A protein surface that mixes aromatic, polar and charged groups poses a problem of water: a binder has to cover the greasy parts without stranding the polar ones, which need new partners once they are buried. Here that surface belongs to a DUF2283 domain-containing protein from a Verrucomicrobiota bacterium, and the binder is a nanobody. All structures and effects come from comparing computer-predicted interfaces, and none is measured.

The target sequence is: MSSVKHMLFVRSSKPPIVEIDSESGGVYVRFSDKAVAKTIERQSDGPIITVDVDRQGEVVGIEGLCFTEFSLSQILRQASVRADRVDLSKARFRTAASAHAAAVA

The starting nanobody is: QVQLQESGGGLVQAGGSLRLSCAGSGRLSSITLMAWFRQAPGKEREFVSSIFWSNDETVYRDSVKGRFTIARDNAANAVYLQMNSLKPEDTAVYYCAAFNLISGASYWGQGTQVTVSS

Folding the sequences together gives this model.
Amino acid sequence: MSSVKHMLFVRSSKPPIVEIDSESGGVYVRFSDKAVAKTIERQSDGPIITVDVDRQGEVVGIEGLCFTEFSLSQILRQASVRADRVDLSKARFRTAASAHAAAVA
Amino acid sequence: QVQLQESGGGLVQAGGSLRLSCAGSGRLSSITLMAWFRQAPGKEREFVSSIFWSNDETVYRDSVKGRFTIARDNAANAVYLQMNSLKPEDTAVYYCAAFNLISGASYWGQGTQVTVSS
Repeated sequence: MSSVKHMLFVRSSKPPIVEIDSESGGVYVRFSDKAVAKTIERQSDGPIITVDVDRQGEVVGIEGLCFTEFSLSQILRQASVRADRVDLSKARFRTAASAHAAAVA
Repeated sequence: QVQLQESGGGLVQAGGSLRLSCAGSGRLSSITLMAWFRQAPGKEREFVSSIFWSNDETVYRDSVKGRFTIARDNAANAVYLQMNSLKPEDTAVYYCAAFNLISGASYWGQGTQVTVSS
């Protein structure tokens, strides 16, 4: 048995909102509107995945993939996030007209 | 299975215009959005523009805003990229892509060359 990352959970059954940044193509998957209390990095051989959690440690959102390499199942797996009560086929997709675009130094 | 075919590329003088077309065939029912990307020699592929299939929302990279327009054919199987006020910096191979963001499937055309001479 390999050691596994600490699993995080989506408490809500509401469909997520998937926001795509127009500048970078980066994808943010939002499960909750609660305030972010902490951001956790999930390191892998691929891109760095970050998970925003609220004060109860429940998932608010996940980020780290470009939409060209994205699926909901993949980002949940890479982030070690369980969303078993969510019907992912009902996710809503929209653009984020974002001043938030990642700047590359 | 989705197949994409670009057309409309070519050689044009700076300040000129071209219209790229992307025709899709196959199983398009699950596509979330279609997009244009471009890649110049020695550079990474970069996003140009996209259109969401469900609500026709459009997105443009800043450097093409006001010059390029993405539009969807009412037949729902094709998109266009109208490129006006072309600059030498727009020289690239332009790729059409279609994405299913639930399953992660992506489909890419073979690309069409756009060359803008000074």

Numbering runs sequentially along each chain, without an antibody scheme. Every edit is made in the binder, on the current lead, which at first is the starting nanobody.

The first design makes Phe99Ile+Ile102Arg in CDR3. Neither old residue has known partners, because the starting nanobody cannot be placed reliably on the target. The variant shows a predicted loss in affinity and is dropped. It gives up a ring and puts a charge in place of a hydrocarbon, but has no dependable contacts to show which matters.

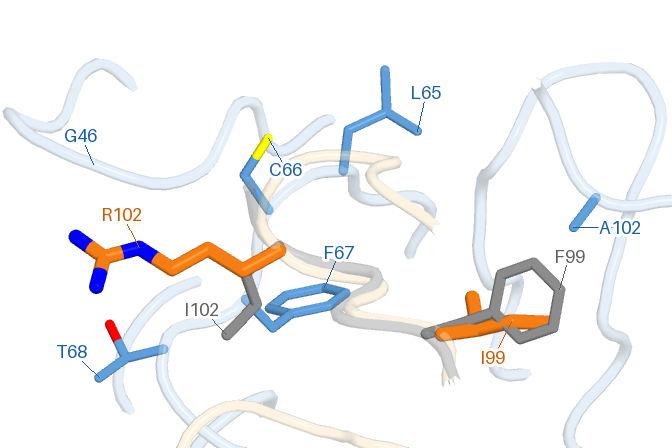
Phe99Ile+Ile102Arg near target Leu65, Cys66, Phe67 and Thr68, with old side chains gray, new ones orange and target residues blue. Dashes in these pictures mark polar contacts in a single prediction; the description keeps to bonds found in a majority of the models.

Gly104Leu adds a branched side chain at a CDR3 position with no assignable contacts. In this variant, the modelled bond with the target is weaker than in the current lead. Leucine may restrict a loop shape that glycine allows, though the placement remains too uncertain to tell.

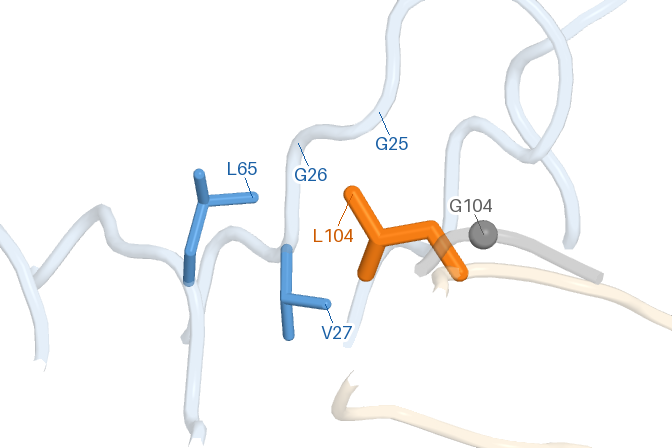
Gly104Leu with target Gly25, Gly26, Val27 and Leu65.

Phe52Asn+Glu57Leu+Ala105Asn changes two CDR2 residues and one in CDR3, all without established partners. In this binder, the combination is predicted to reduce binding. It removes an aromatic face and a negative charge together, and no trustworthy interface emerges to explain the result.

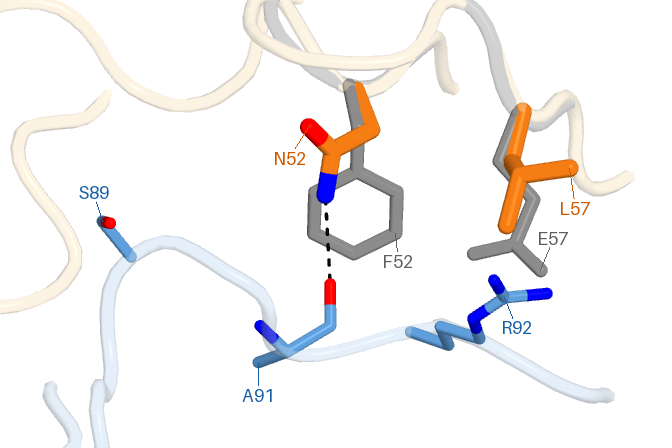
Phe52Asn+Glu57Leu with target Ser89, Ala91 and Arg92.

Thr32Leu+Phe52Tyr+Gly104Arg enlarges one residue in each CDR, again with the old contacts unknown. From what the model says, these edits likely diminish binding. The docking stays unresolved, so the effects of added bulk, a hydroxyl and a positive charge cannot be separated.

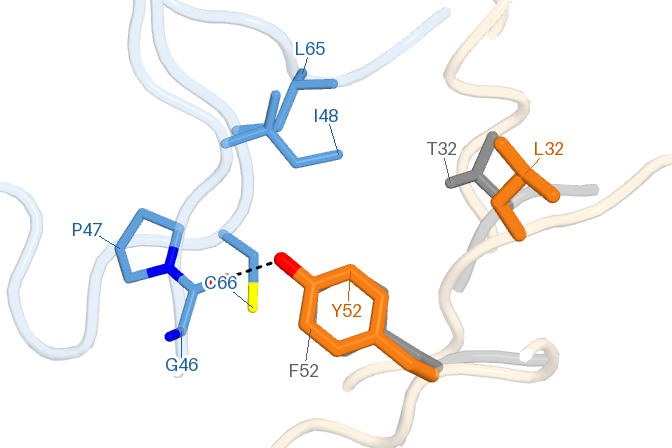
Thr32Leu+Phe52Tyr with target Pro47, Ile48, Leu65 and Cys66.

Glu57Pro+Gly104Asn alters CDR2 and CDR3 at positions that have no defined neighbours on the target. When you put this pair into the binder, predicted affinity falls. Both edits narrow the shapes open to the backbone, a possible cost that the uncertain structure cannot confirm.

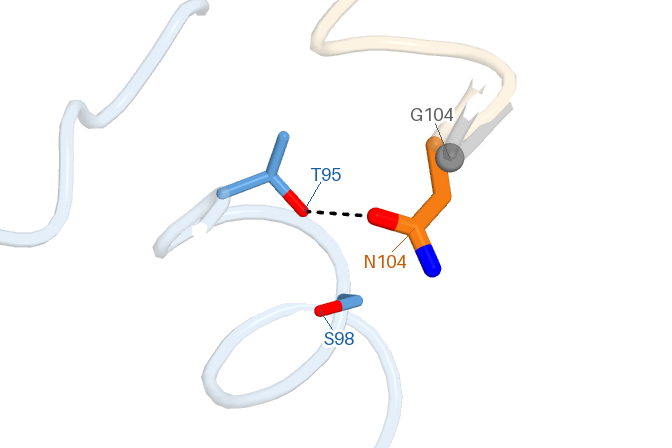
Gly104Asn with target Thr95 and Ser98.

Phe52Leu+Glu57His+Ile102Met replaces a ring and an acid in CDR2 and a branched chain in CDR3, none with known contacts. With these edits, the design is expected to rank below the current lead as a binder. It has no settled position from which to infer a cause, and the starting sequence remains the lead.

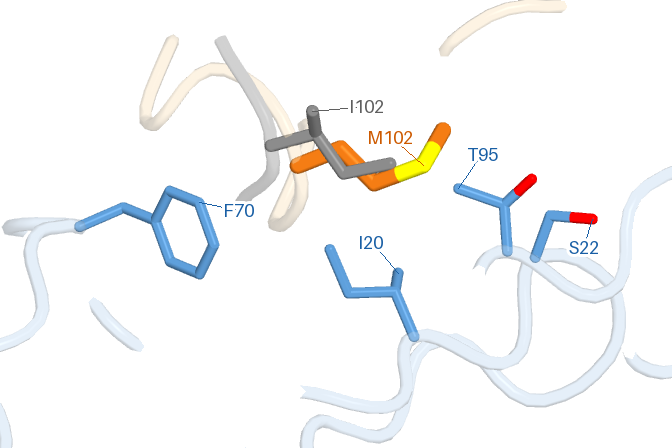
Ile102Met with target Ile20, Ser22, Phe70 and Thr95.

Ser54Asp+Ser103Thr replaces a serine in CDR2 and another in CDR3, both without identifiable partners. The variant shows a predicted gain in affinity and becomes the current lead. The binder now has a credible placement, with Asp54 grazing target Arg92 and Phe93, and Thr103 brushing target Ser71. An acid may suit the neighbourhood of that arginine, and threonine may favor an extended CDR3, but the contacts are light and neither edit can take the credit alone.

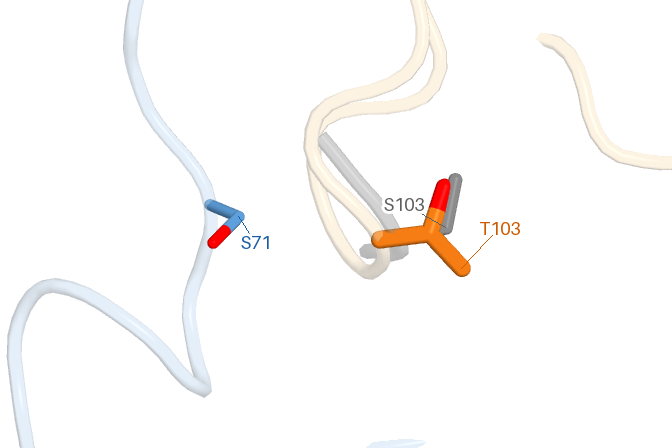
Ser103Thr with target Ser71.

Leu33Tyr+Glu57Leu+Gly104Glu changes all three CDRs. In the lead, Leu33 rests against target Phe67, Glu57 lies against target Thr95 and hydrogen bonds to its backbone and side chain, and Gly104 skims target Phe70 and Ser71. The variant's computed bond with the target is weaker than the lead's. The binder docks differently, with Leu57 against target Ile20, Phe67, Thr68 and Phe70, while Tyr33 and Glu104 find no lasting partners. The new hydrophobic contact apparently fails to repay the loss of the earlier arrangement.

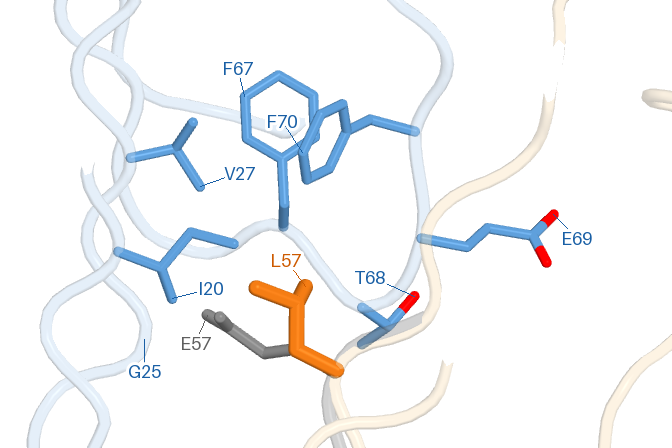
Glu57Leu with target Ile20, Phe67, Thr68 and Phe70.

Ile102Gly removes a CDR3 side chain that sits against target Ser89 and Phe93, at a position whose backbone hydrogen bonds to that of target Leu72. In this binder, the edit sharply reduces predicted binding, and the complex loses its defined geometry. Glycine could still form the backbone bond, so the likely costs are lost hydrophobic packing and a floppier loop.

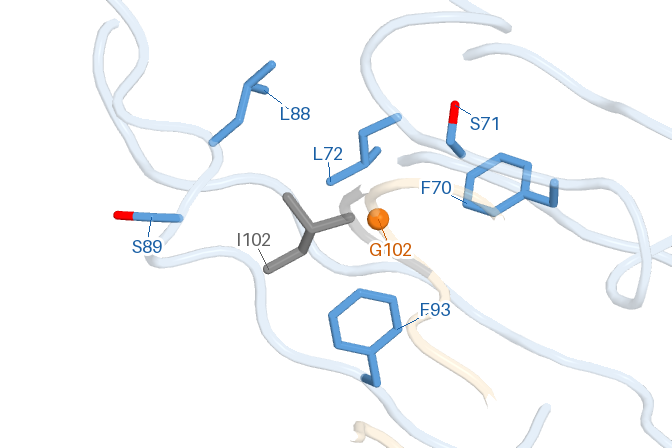
Ile102Gly with target Leu72, Leu88, Ser89 and Phe93.

Leu28Ile+Asn55Asp+Phe99Leu also spans the three CDRs. Leu28 has no regular partner, Asn55 hydrogen bonds to the backbone of target Phe93, and Phe99 leans on target Phe67 and Thr68. According to the model, the set likely enhances binding, and all three edits are carried forward.

Asp55 only brushes target Phe93, and Ile28 and Leu99 make no persistent contact. Elsewhere, binder Ser50 and Val59 settle against target Phe67, and framework Phe47 moves from target Ser22 to Thr68. Binder Phe52 leaves target Arg94, and Glu57 loses its bond to the backbone of target Thr95. The gain may come from this repacking around the target loop, since the edited residues' own contacts do not explain it.

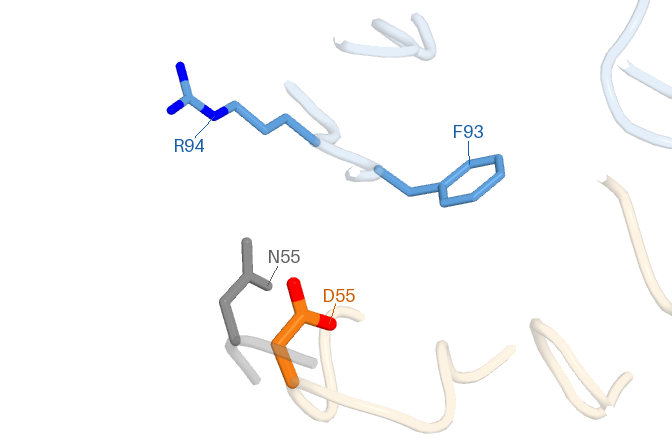
Asn55Asp with target Phe93 and Arg94.

Ser106Arg lengthens a CDR3 residue that makes no consistent contact with the target. With this edit in place, computed affinity rises, and the design becomes the current lead. Arg106 hydrogen bonds to the backbone of target Thr68 and Phe70. Its long side chain probably delivers donors to loop carbonyls that serine cannot reach.

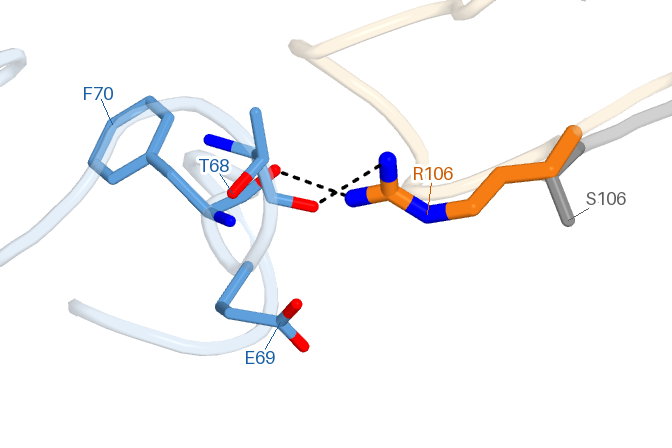
Ser106Arg with target Thr68, Glu69 and Phe70.

Phe52Gly strips CDR2 of a ring that lies against target Ile20 and Phe67. The design is predicted to rank far below the current lead as a binder, and it no longer docks reliably. The ring likely covers a hydrophobic patch that glycine leaves open to water.

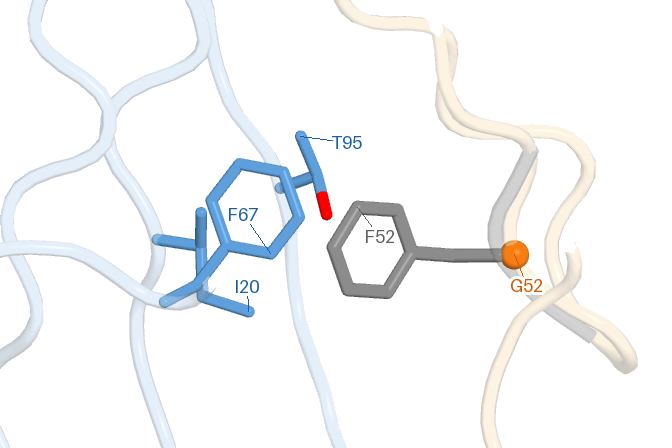
Phe52Gly with target Ile20, Phe67 and Thr95.

Thr32Ile changes a CDR1 residue that rests on target Phe93. The prediction for this variant is a large loss in affinity, with no dependable placement left to inspect. Although a greasier residue might seem to suit a phenylalanine neighbour, the position may need threonine's smaller size or its hydroxyl.

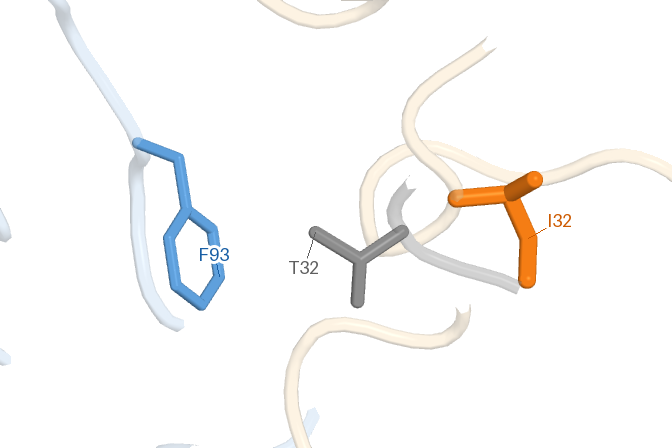
Thr32Ile with target Phe93.

Thr32Leu+Asp54Leu+Glu57Arg alters three residues along one target strand: Thr32 touches target Phe93, Asp54 hydrogen bonds to that residue's backbone, and Glu57 lies against target Thr95. The modelled bond with the target is far weaker than in the current lead, and no new contacts can be trusted. Removing two acids and adding a positive charge near target Arg92 and Arg94 may be unfavorable, as may extra bulk at binder position 32.

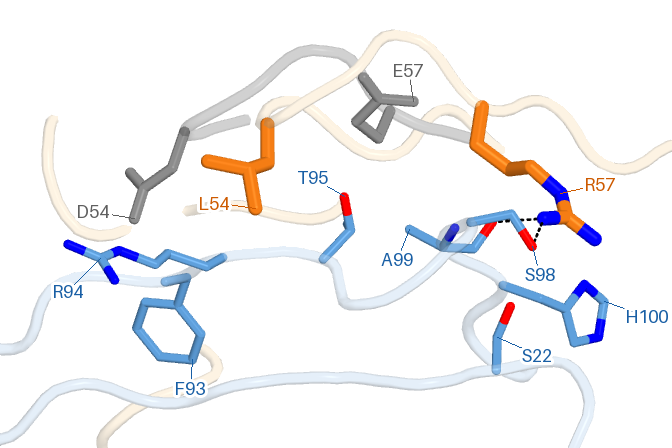
Asp54Leu+Glu57Arg with target Ser22, Phe93, Arg94 and Thr95.

Asp54Met replaces only the CDR2 residue that hydrogen bonds to the backbone of target Phe93. This edit greatly reduces predicted binding. The binder shifts, and Met54 merely grazes target Ser89, Ala91 and Arg92. Binder Phe52, Ile102 and Arg106 gain contacts with target Phe93, Ser73 and Glu69, respectively, but Thr32 leaves target Phe93, and binder Leu33 and Phe47 leave target Phe67. The short, polar aspartate seems to hold an alignment on which packing elsewhere depends.

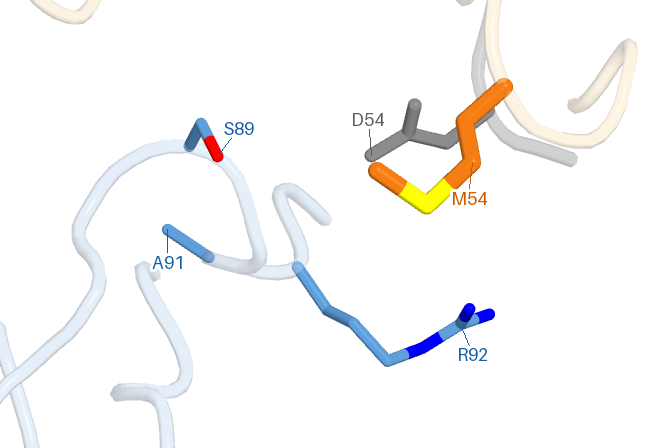
Asp54Met with target Ser89, Ala91 and Arg92.

Gly104Met adds a side chain where CDR3 lightly touches target Ser71. The model suggests that this diminishes binding severely, and it finds no convincing placement. Every replacement tried here belongs to a poorer design, which fits a need for glycine's small size or backbone freedom.

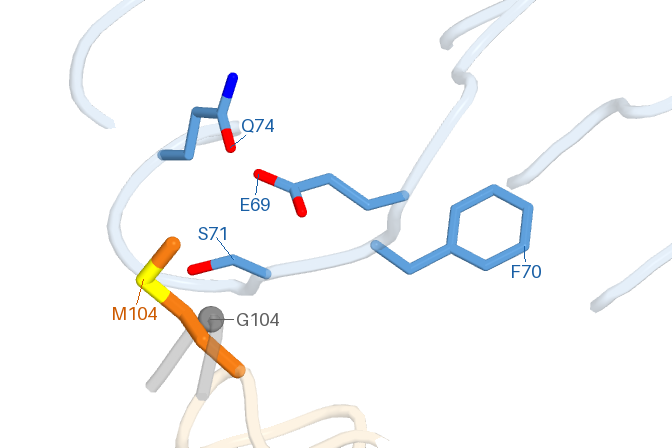
Gly104Met with target Glu69, Phe70, Ser71 and Gln74.

Asp54Leu+Glu57Ser+Ile102Val edits CDR2 and CDR3 together. Asp54 bonds to the backbone of target Phe93, and Glu57 touches target Thr95. Ile102 nestles among target Leu72, Leu88, Ser89, Ala91 and Phe93 while pairing with the backbone of target Leu72 and Ser73. When these edits go in, predicted affinity falls steeply.

Val102 keeps the backbone pairing but packs only against target Leu88, Leu54 meets target Lys90, and Ser57 has no stable partner. The binder slides, taking its Leu33 and Phe47 off target Phe67. Backbone pairing alone appears insufficient, although the loss of Asp54 could account for much of the drop.

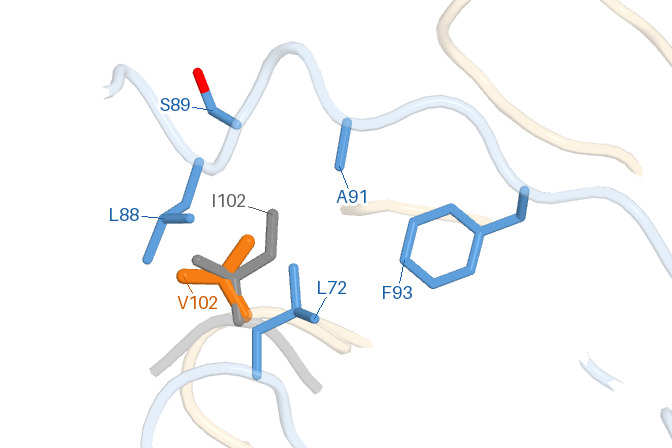
Ile102Val with target Leu72, Leu88, Ser89, Ala91 and Phe93.

Leu99Phe restores the original CDR3 ring where leucine makes no sustained contact. With this edit, the design is expected to rank above the current lead as a binder, and it is kept. Phe99 just reaches target Thr68, and binder Asp54 now also packs against target Phe93. So light a touch hardly explains the gain, and the ring may act by supporting the binder's own loops.

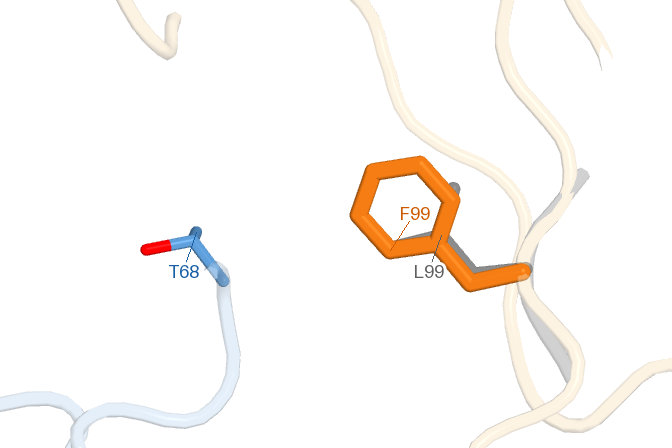
Leu99Phe with target Thr68.

This design is the best overall, with predicted binding far better than that of the start. It carries Leu28Ile+Ser54Asp+Asn55Asp+Ser103Thr+Ser106Arg.

Its sequence is: QVQLQESGGGLVQAGGSLRLSCAGSGRISSITLMAWFRQAPGKEREFVSSIFWDDDETVYRDSVKGRFTIARDNAANAVYLQMNSLKPEDTAVYYCAAFNLITGARYWGQGTQVTVSS

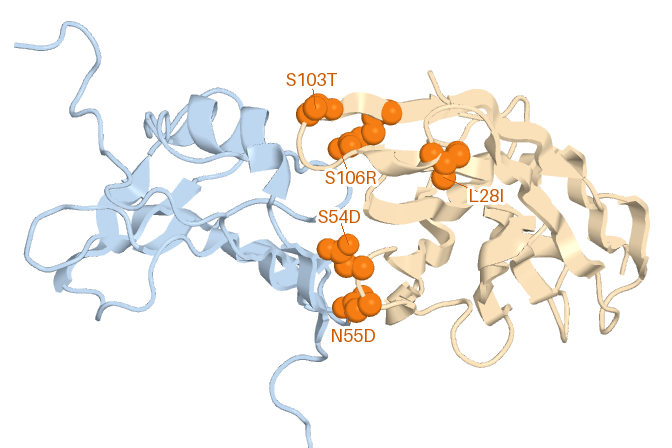
The whole final complex, with the target pale blue, the binder pale orange and the side chains that differ from the start as orange spheres.

The predictions favor a binder that covers two hydrophobic patches and hydrogen bonds to the backbone beside them. Around target Phe67, that means an aromatic Phe52, supported by binder Leu33, Phe47, Ser50 and Val59. Around target Phe93, it means a compact Thr32 and the aliphatic side chains of binder Leu101 and Ile102, the latter also reaching target Leu72 and Leu88.

For the polar contacts, they favor CDR3 backbone at positions 101 to 103 bonded to target Leu72 and Ser73, and a long donor, Arg106, reaching the backbone of target Phe70. In CDR2, the short acids Asp54 and Asp55 bond to target Phe93 and Thr95, respectively, though neither was introduced alone. Phenylalanine is preferred to leucine at binder position 99.

The edits to avoid, on these predictions, are stripping the side chain from Phe52 or Ile102, putting a larger hydrophobic residue in place of Thr32 or Asp54, and adding a bulky side chain at Gly104.